The target was the DNA mismatch repair protein MutS from Verrucomicrobiota, possibly just one domain of it: MESYKEIEITGTLDLHHFQPREIIPLIDEYLRECLKSSIFEGRIIHGKGTGTLKRTVQSHLQKHPLVKDYWNGDQTSGGWGATCFSLITQKDCRQDNLQDA

The starting design was an 89-residue minibinder: DERERARRIIRENLGEILGKIRKKRPKFSSDVVNVIIDVVREYVPLGESIAQGLYLLLRAKMRANKIDASNITDEDYKELFEVIIEALQ

A model of the two together, with the target as the first chain:
């Protein structure tokens, strides 16, 4: 019963069903919830489609202030067309983050 | 194609779906119900892989509209999805 009561934010977000206009708000909300849940690594499934969703996801992760790094990662989990990411931590949130990579 | 058919069924049965939602969850404000309807009309909850994304999208839209959804539980979302899935059968 306890496991039934919660929609847990997990380390995987599946975006490939959503319209392009929703992708950026979804990523932003997901990353915010990941930080609240102390999830600092995860993956985003964008699917194989036209590749447009993959580019949207990676472009947004590249410039997102909470994202430390991202990489292709669909080989280890059996997912098709996924991007893995890591988030900055409290220790990383110093004045040094004025210069992002 | 199957999504288009599901959207049409939801649109044609919207009054019944709204009625069931209001009966099961009368504490949902009309603002919350409207956001739920808008999202579900576009993104039919077929399968568990879309459920987390729908949850996050609902929260993002409620945040953007300054709607208090703090009393909405995970079970409330699951019952909502069940009502919609029943309407598709």
């Amino acid at each position: 019963m306890e496991s039934y009561k919660e929609i847990e934010i997990t380390g995987t977000l599946d975006l490939h069903h959503f319209q392009p206009r929703e992708i950026i708000p979804l990523i932003d909300e997901y990353l915010r919830e990941c930080l609240k849940s102390s999830i600092f690594e995860g993956r985003i499934i964008h699917g194989k489609g036209t590749g447009t969703l993959k580019r949207t996801v990676q472009s947004h992760l590249q410039k997102h202030p909470l994202v430390k790094d991202y990489w292709n990662g669909d080989q280890t989990s059996g997912g098709w067309g996924a991007t893995c990411f890591s988030l900055i931590t409290q220790k990383d949130c110093r004045q040094d983050n004025l210069q992002d990579a | 194609d199957e999504r288009e058919r599901a959207r049409r069924i939801i649109r044609e049965n919207l009054g019944e779906i709204l009625g069931k939602i209001r009966k099961k969850r009368p504490k949902f404000s009309s603002d919350v119900v409207n956001v739920i309807i808008d999202v579900v009309r576009e993104y039919v909850p077929l399968g568990e892989s879309i459920a987390q994304g729908l949850y996050l999208l609902l929260r993002a839209k409620m945040r953007a509209n300054k709607i208090d959804a703090s009393n909405i539980t995970d079970e409330d979302y699951k019952e909502l999805f069940e009502v919609i899935i029943e309407a598709l059968q």

The site combined the target's N-terminal stretch, a loop bearing His17 and Phe18, and a helical face presenting Leu26, Tyr30 and several glutamates. The binder met it mainly through helix 3. Structures and outcomes alike were computed, not measured in an assay.

Basically, S49H/L57K/R63Q pushed predicted binding far downward, leaving no credible pose. Binder Leu57 had rested against target Phe18, Glu22 and Leu26, Arg63 had paired with target Glu29, and Ser49 had only grazed the loop. Putting charge on a greasy patch and removing a salt bridge could each have hurt. The starting design remained the incumbent.

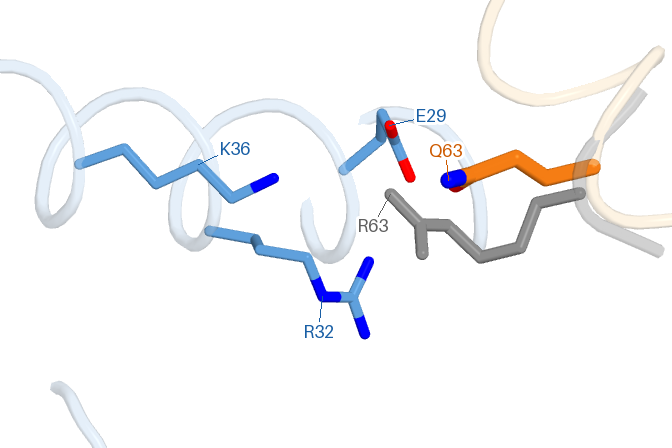
R63Q laid onto the earlier pose near target Glu29, Arg32 and Lys36, with the old side chain gray, the new one orange and target residues blue. The close-ups each come from a single predicted structure, whose polar contacts are dashed; the discussion ignores those that don't recur across predictions.

Consider G53M: it raised predicted affinity and became the incumbent. Glycine had scarcely reached the target, whereas methionine packed against its Phe18. The pose also shifted, taking binder Tyr43 off target Phe18 and Gln19 while binder Lys24 and Asp31 gained hydrogen bonds to the target's Ser3 backbone and Tyr4, respectively. The benefit may have come from either the packing or the repositioning.

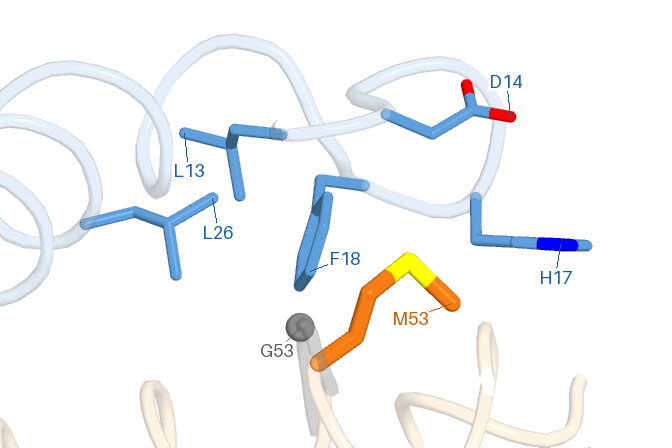
G53M beside target Leu13, His17, Phe18 and Leu26.

The way I see it, R3H was a large loss for predicted binding. Binder Arg3 had hydrogen-bonded to target His17, and with histidine there the complex could not be placed reliably. The shorter side chain may have lacked the reach.

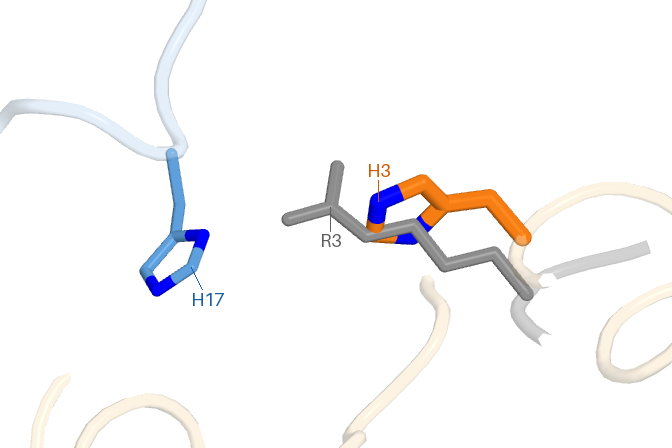
R3H laid onto the earlier pose beside target His17.

For S49Y/M53T/L57F, the computed verdict was a loss. Binder Tyr49 only brushed target Asp14, as serine had, Thr53 still met target Phe18, and Phe57 kept all of leucine's partners. These contacts did not explain the decline.

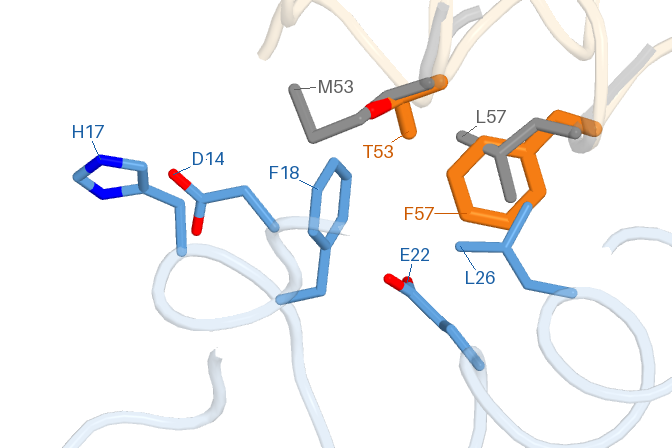
L57F and M53T near target Phe18, Glu22 and Leu26.

Basically, D38Q/E48A/L56F drove predicted binding steeply down, with no dependable pose. Binder Asp38 had contacted target Tyr4 and the Lys5 backbone, Glu48 had formed a salt bridge with that lysine, and Leu56 had sat among target Ile9, Leu26, Glu29 and Tyr30. Any of the three swaps might have been responsible.

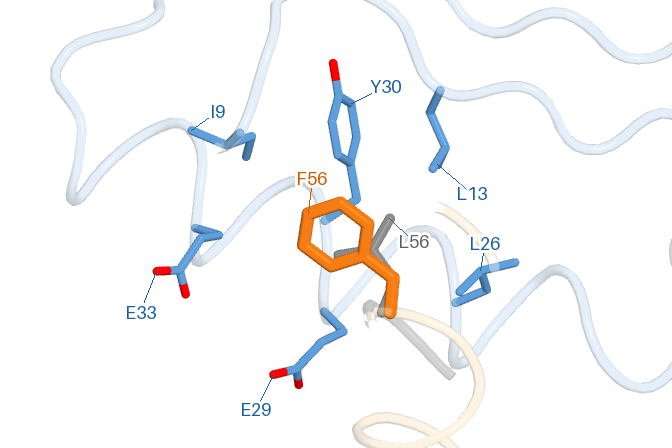
L56F among target Ile9, Leu26, Glu29 and Tyr30.

With I50L, predicted affinity rose, and the swap was carried forward. Isoleucine had grazed target His17, and leucine made no persistent contact, so the effect was probably indirect. Binder Ala60 now met target Pro25 and Glu86 formed a salt bridge with target Arg21, although Asp38 lost its backbone hydrogen bond to the target.

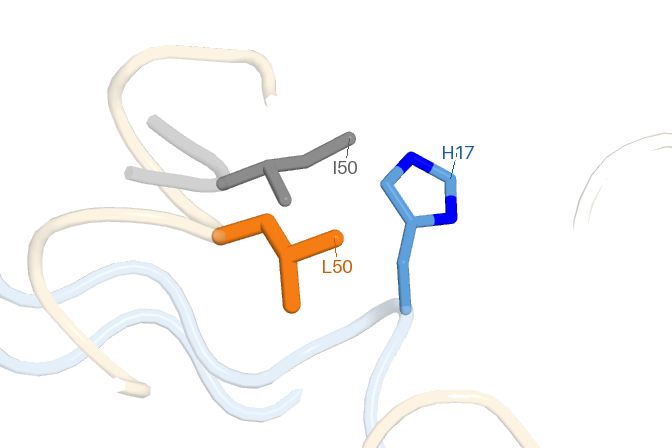
I50L beside target His17.

To my eye, D38M was a heavy loss for modelled binding. Binder Asp38 had lain against target Tyr4, but methionine found no lasting partner. The pose shifted, and binder Lys24 and Asp31 let go of target Ser3 and Tyr4. Extra hydrophobicity was apparently no substitute for the short aspartate's fit.

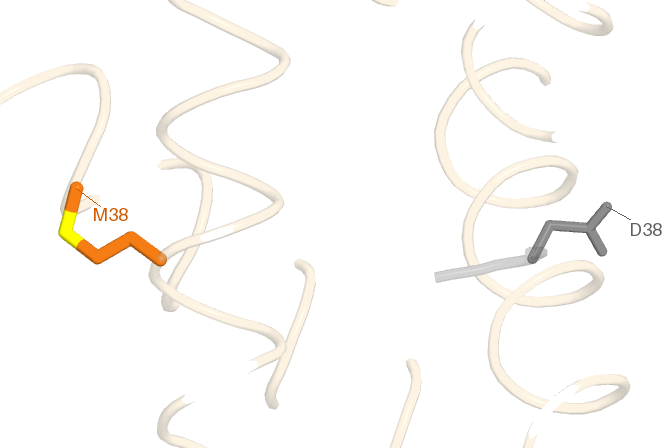
D38M, with the old binder laid onto the new pose and no target residue close enough to draw.

For L56F alone, the computed verdict was a large loss, and no convincing pose emerged. Leucine had fitted between target Ile9, Leu26, Glu29 and Tyr30, where a rigid ring was probably too bulky. This swap could by itself have accounted for the result of D38Q/E48A/L56F.

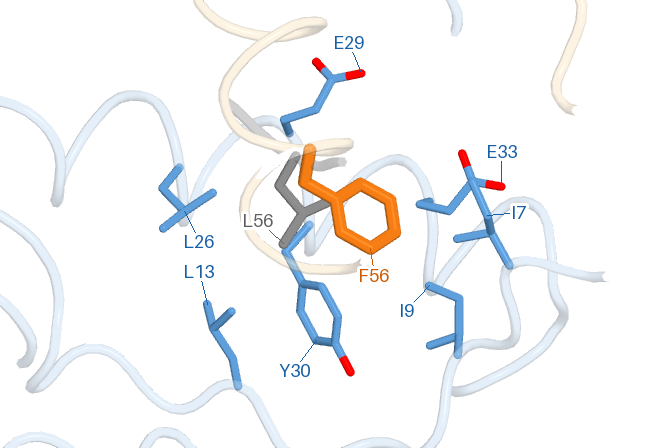
L56F among target Ile9, Leu13, Leu26, Glu29 and Tyr30.

Basically, S30L/D31Y/E48R sent predicted binding sharply downward. Binder positions 30 and 48 had no stable target contact before or after. Tyr31 lost aspartate's hydrogen bond and packing with target Tyr4, and binder Lys24 and Asn34 lost backbone hydrogen bonds nearby, suggesting a looser hold on the target's N-terminal stretch.

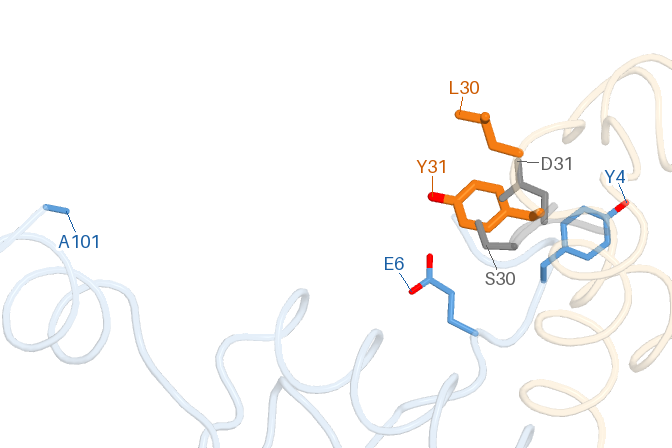
D31Y and S30L near target Tyr4, Glu6 and Ala101.

Consider V35M/V44M/L57R: predicted affinity fell far below the incumbent's, and the pose became uncertain. Binder Val35 had touched target Tyr4 and Leu57 had touched target Leu26, while Val44 had no regular partner. As with Lys57, a charge beside a hydrophobic patch was a plausible cause, though neither swap was tested alone.

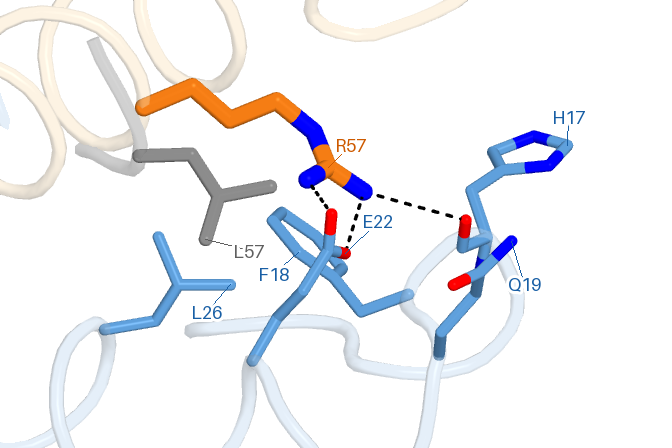
L57R near target Phe18, Glu22 and Leu26.

As I read it, S30V was a major loss for predicted binding. Neither side chain held a target contact, yet the pose moved and binder Lys24 and Asp31 released target Ser3 and Tyr4. Since the design with Leu30 also fared badly, a small polar residue may help set the local geometry of helix 2.

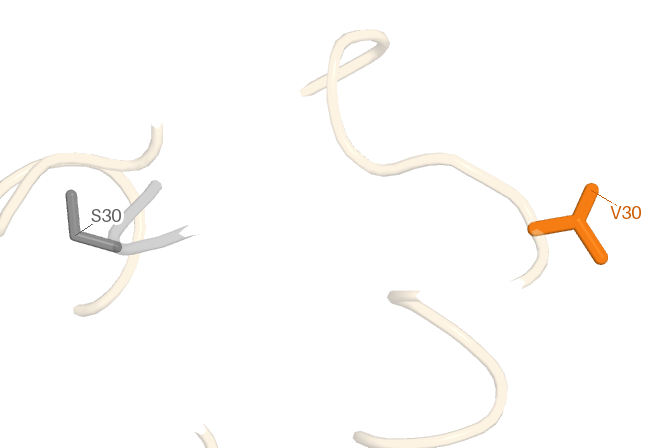
S30V, with the old binder laid onto the new pose and no target residue near enough to show.

For D31Y/Q52Y/R59M, the computed verdict was a large loss. Binder Tyr52 traded contacts with target Ile7 and Glu8 for a broader set spanning Glu8 to Thr12, including several hydrogen bonds. However, Tyr31 packed against target Tyr4 without hydrogen-bonding to it, and Met59 gave up arginine's salt bridge to target Glu33. The added contacts apparently could not compensate.

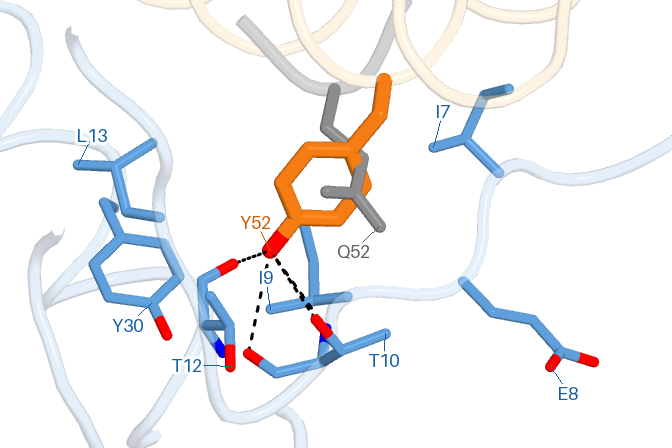
Q52Y beside target Ile7, Glu8, Ile9, Thr10 and Thr12.

On its own, D31Y pushed predicted binding far downward. Tyrosine relieved the close approach of like charges between binder Asp31 and target Glu6, but lost hold of target Tyr4. All three designs with Tyr31 lacked aspartate's hydrogen bond, which suggested that it was worth more than the repulsion cost.

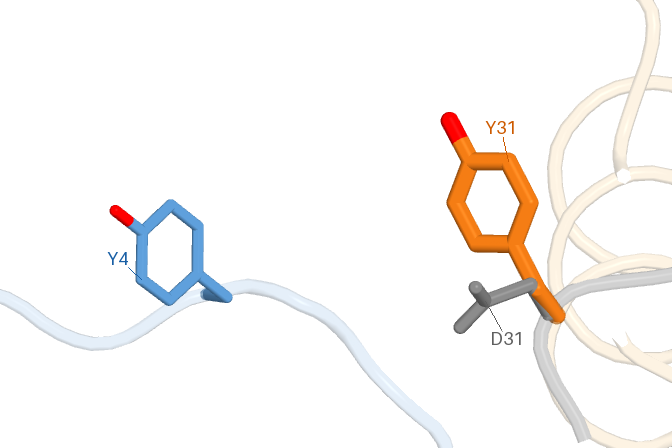
D31Y beside target Tyr4.

Consider S29Y/N34Q/D38E, which greatly lowered predicted affinity and gave no trustworthy pose. Binder Ser29 had only skimmed target Ala101, but Asn34 had packed against target Tyr4 and Glu6 and hydrogen-bonded to the Ile7 backbone, while Asp38 also met Tyr4. Lengthening these two by one methylene each may have spoiled a close fit, though the new tyrosine could also have contributed.

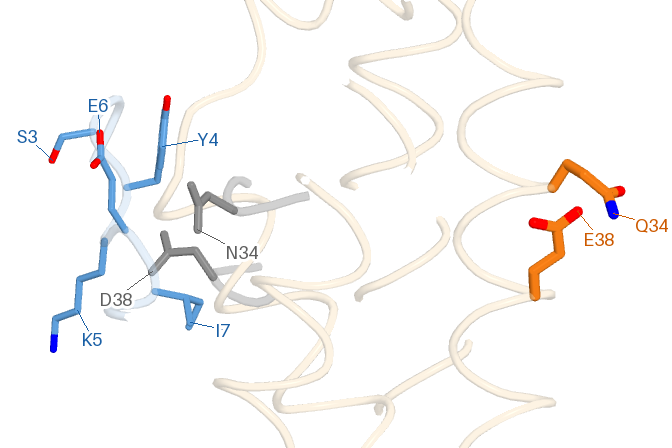
N34Q and D38E laid onto the earlier pose along target Ser3 to Ile7.

The way I see it, R63F was a severe loss for predicted binding, with no reliable pose. Binder Arg63 had formed a salt bridge with target Glu29 despite the nearby positive charges of target Arg32 and Lys36. Neither phenylalanine nor the earlier glutamine could supply that bridge, which plausibly explained the trouble.

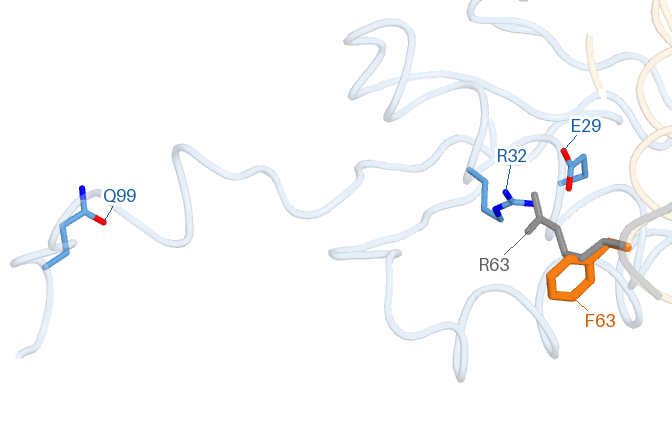
R63F near target Glu29, Arg32 and Gln99.

For K24M/M53G/E86R, the computed verdict was a gain, and it became the incumbent. Binder Met24 exchanged lysine's hydrogen bond to the target Ser3 backbone for packing on target Tyr4. Gly53 largely surrendered methionine's contacts with target Leu15, Phe18 and Leu26, but binder Ser49 and Leu50 now engaged target His17, and Gln52 bonded to the target's Thr12 backbone. Perhaps glycine let helix 3 settle against the loop in this background. Arg86 turned a salt bridge with target Arg21 into a like-charge pairing, hardly an obvious benefit. No single swap could be credited.

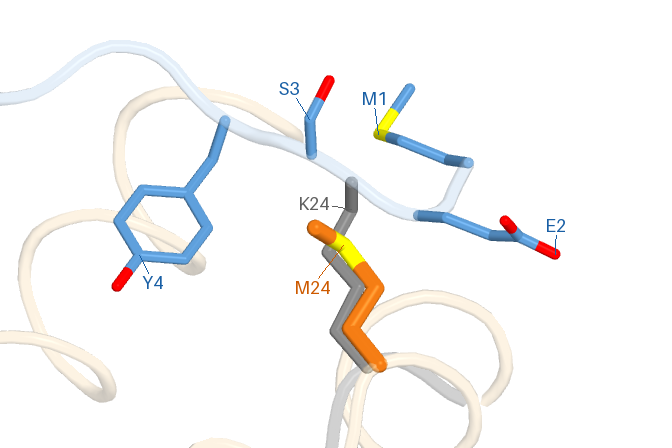
K24M beside target Met1, Glu2, Ser3 and Tyr4.

That design was the best overall, with a confidently modelled interface and much stronger predicted binding than the start, from which it differed by K24M/I50L/E86R: DERERARRIIRENLGEILGKIRKMRPKFSSDVVNVIIDVVREYVPLGESLAQGLYLLLRAKMRANKIDASNITDEDYKELFEVIIRALQ

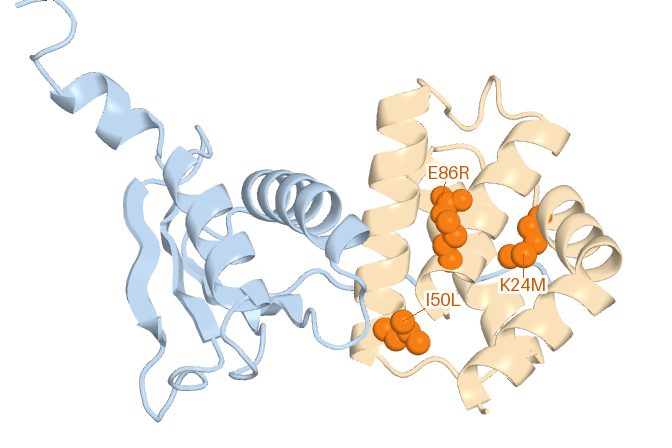
The whole final complex, with the target pale blue, the binder pale orange and side chains that differ from the start as orange spheres.

For this target, the predictions favored a close fit around its Tyr4 and neighboring backbone, made by short polar binder residues, Asp31, Asn34 and Asp38, alongside hydrophobic Met24 and Val35. Helix 3 carried much of the rest, with Leu56 against target Ile9, Leu26 and Tyr30, Leu57 against target Phe18 and Leu26, and Ser49 and Leu50 at target His17. Binder Arg59 and Arg63 complemented target Glu33 and Glu29, while position 53 accepted methionine or glycine depending on its surroundings.

The predictions argued against aromatics at binder positions 31, 56 and 63, methionine at 38, and replacing Ser30 with valine or Arg3 with histidine, although neither Ser30 nor Arg3 held a steady target contact in the final model. Positive charge at 57, longer side chains at 34 and loss of Arg59 also looked unfavorable, but were only seen alongside other swaps.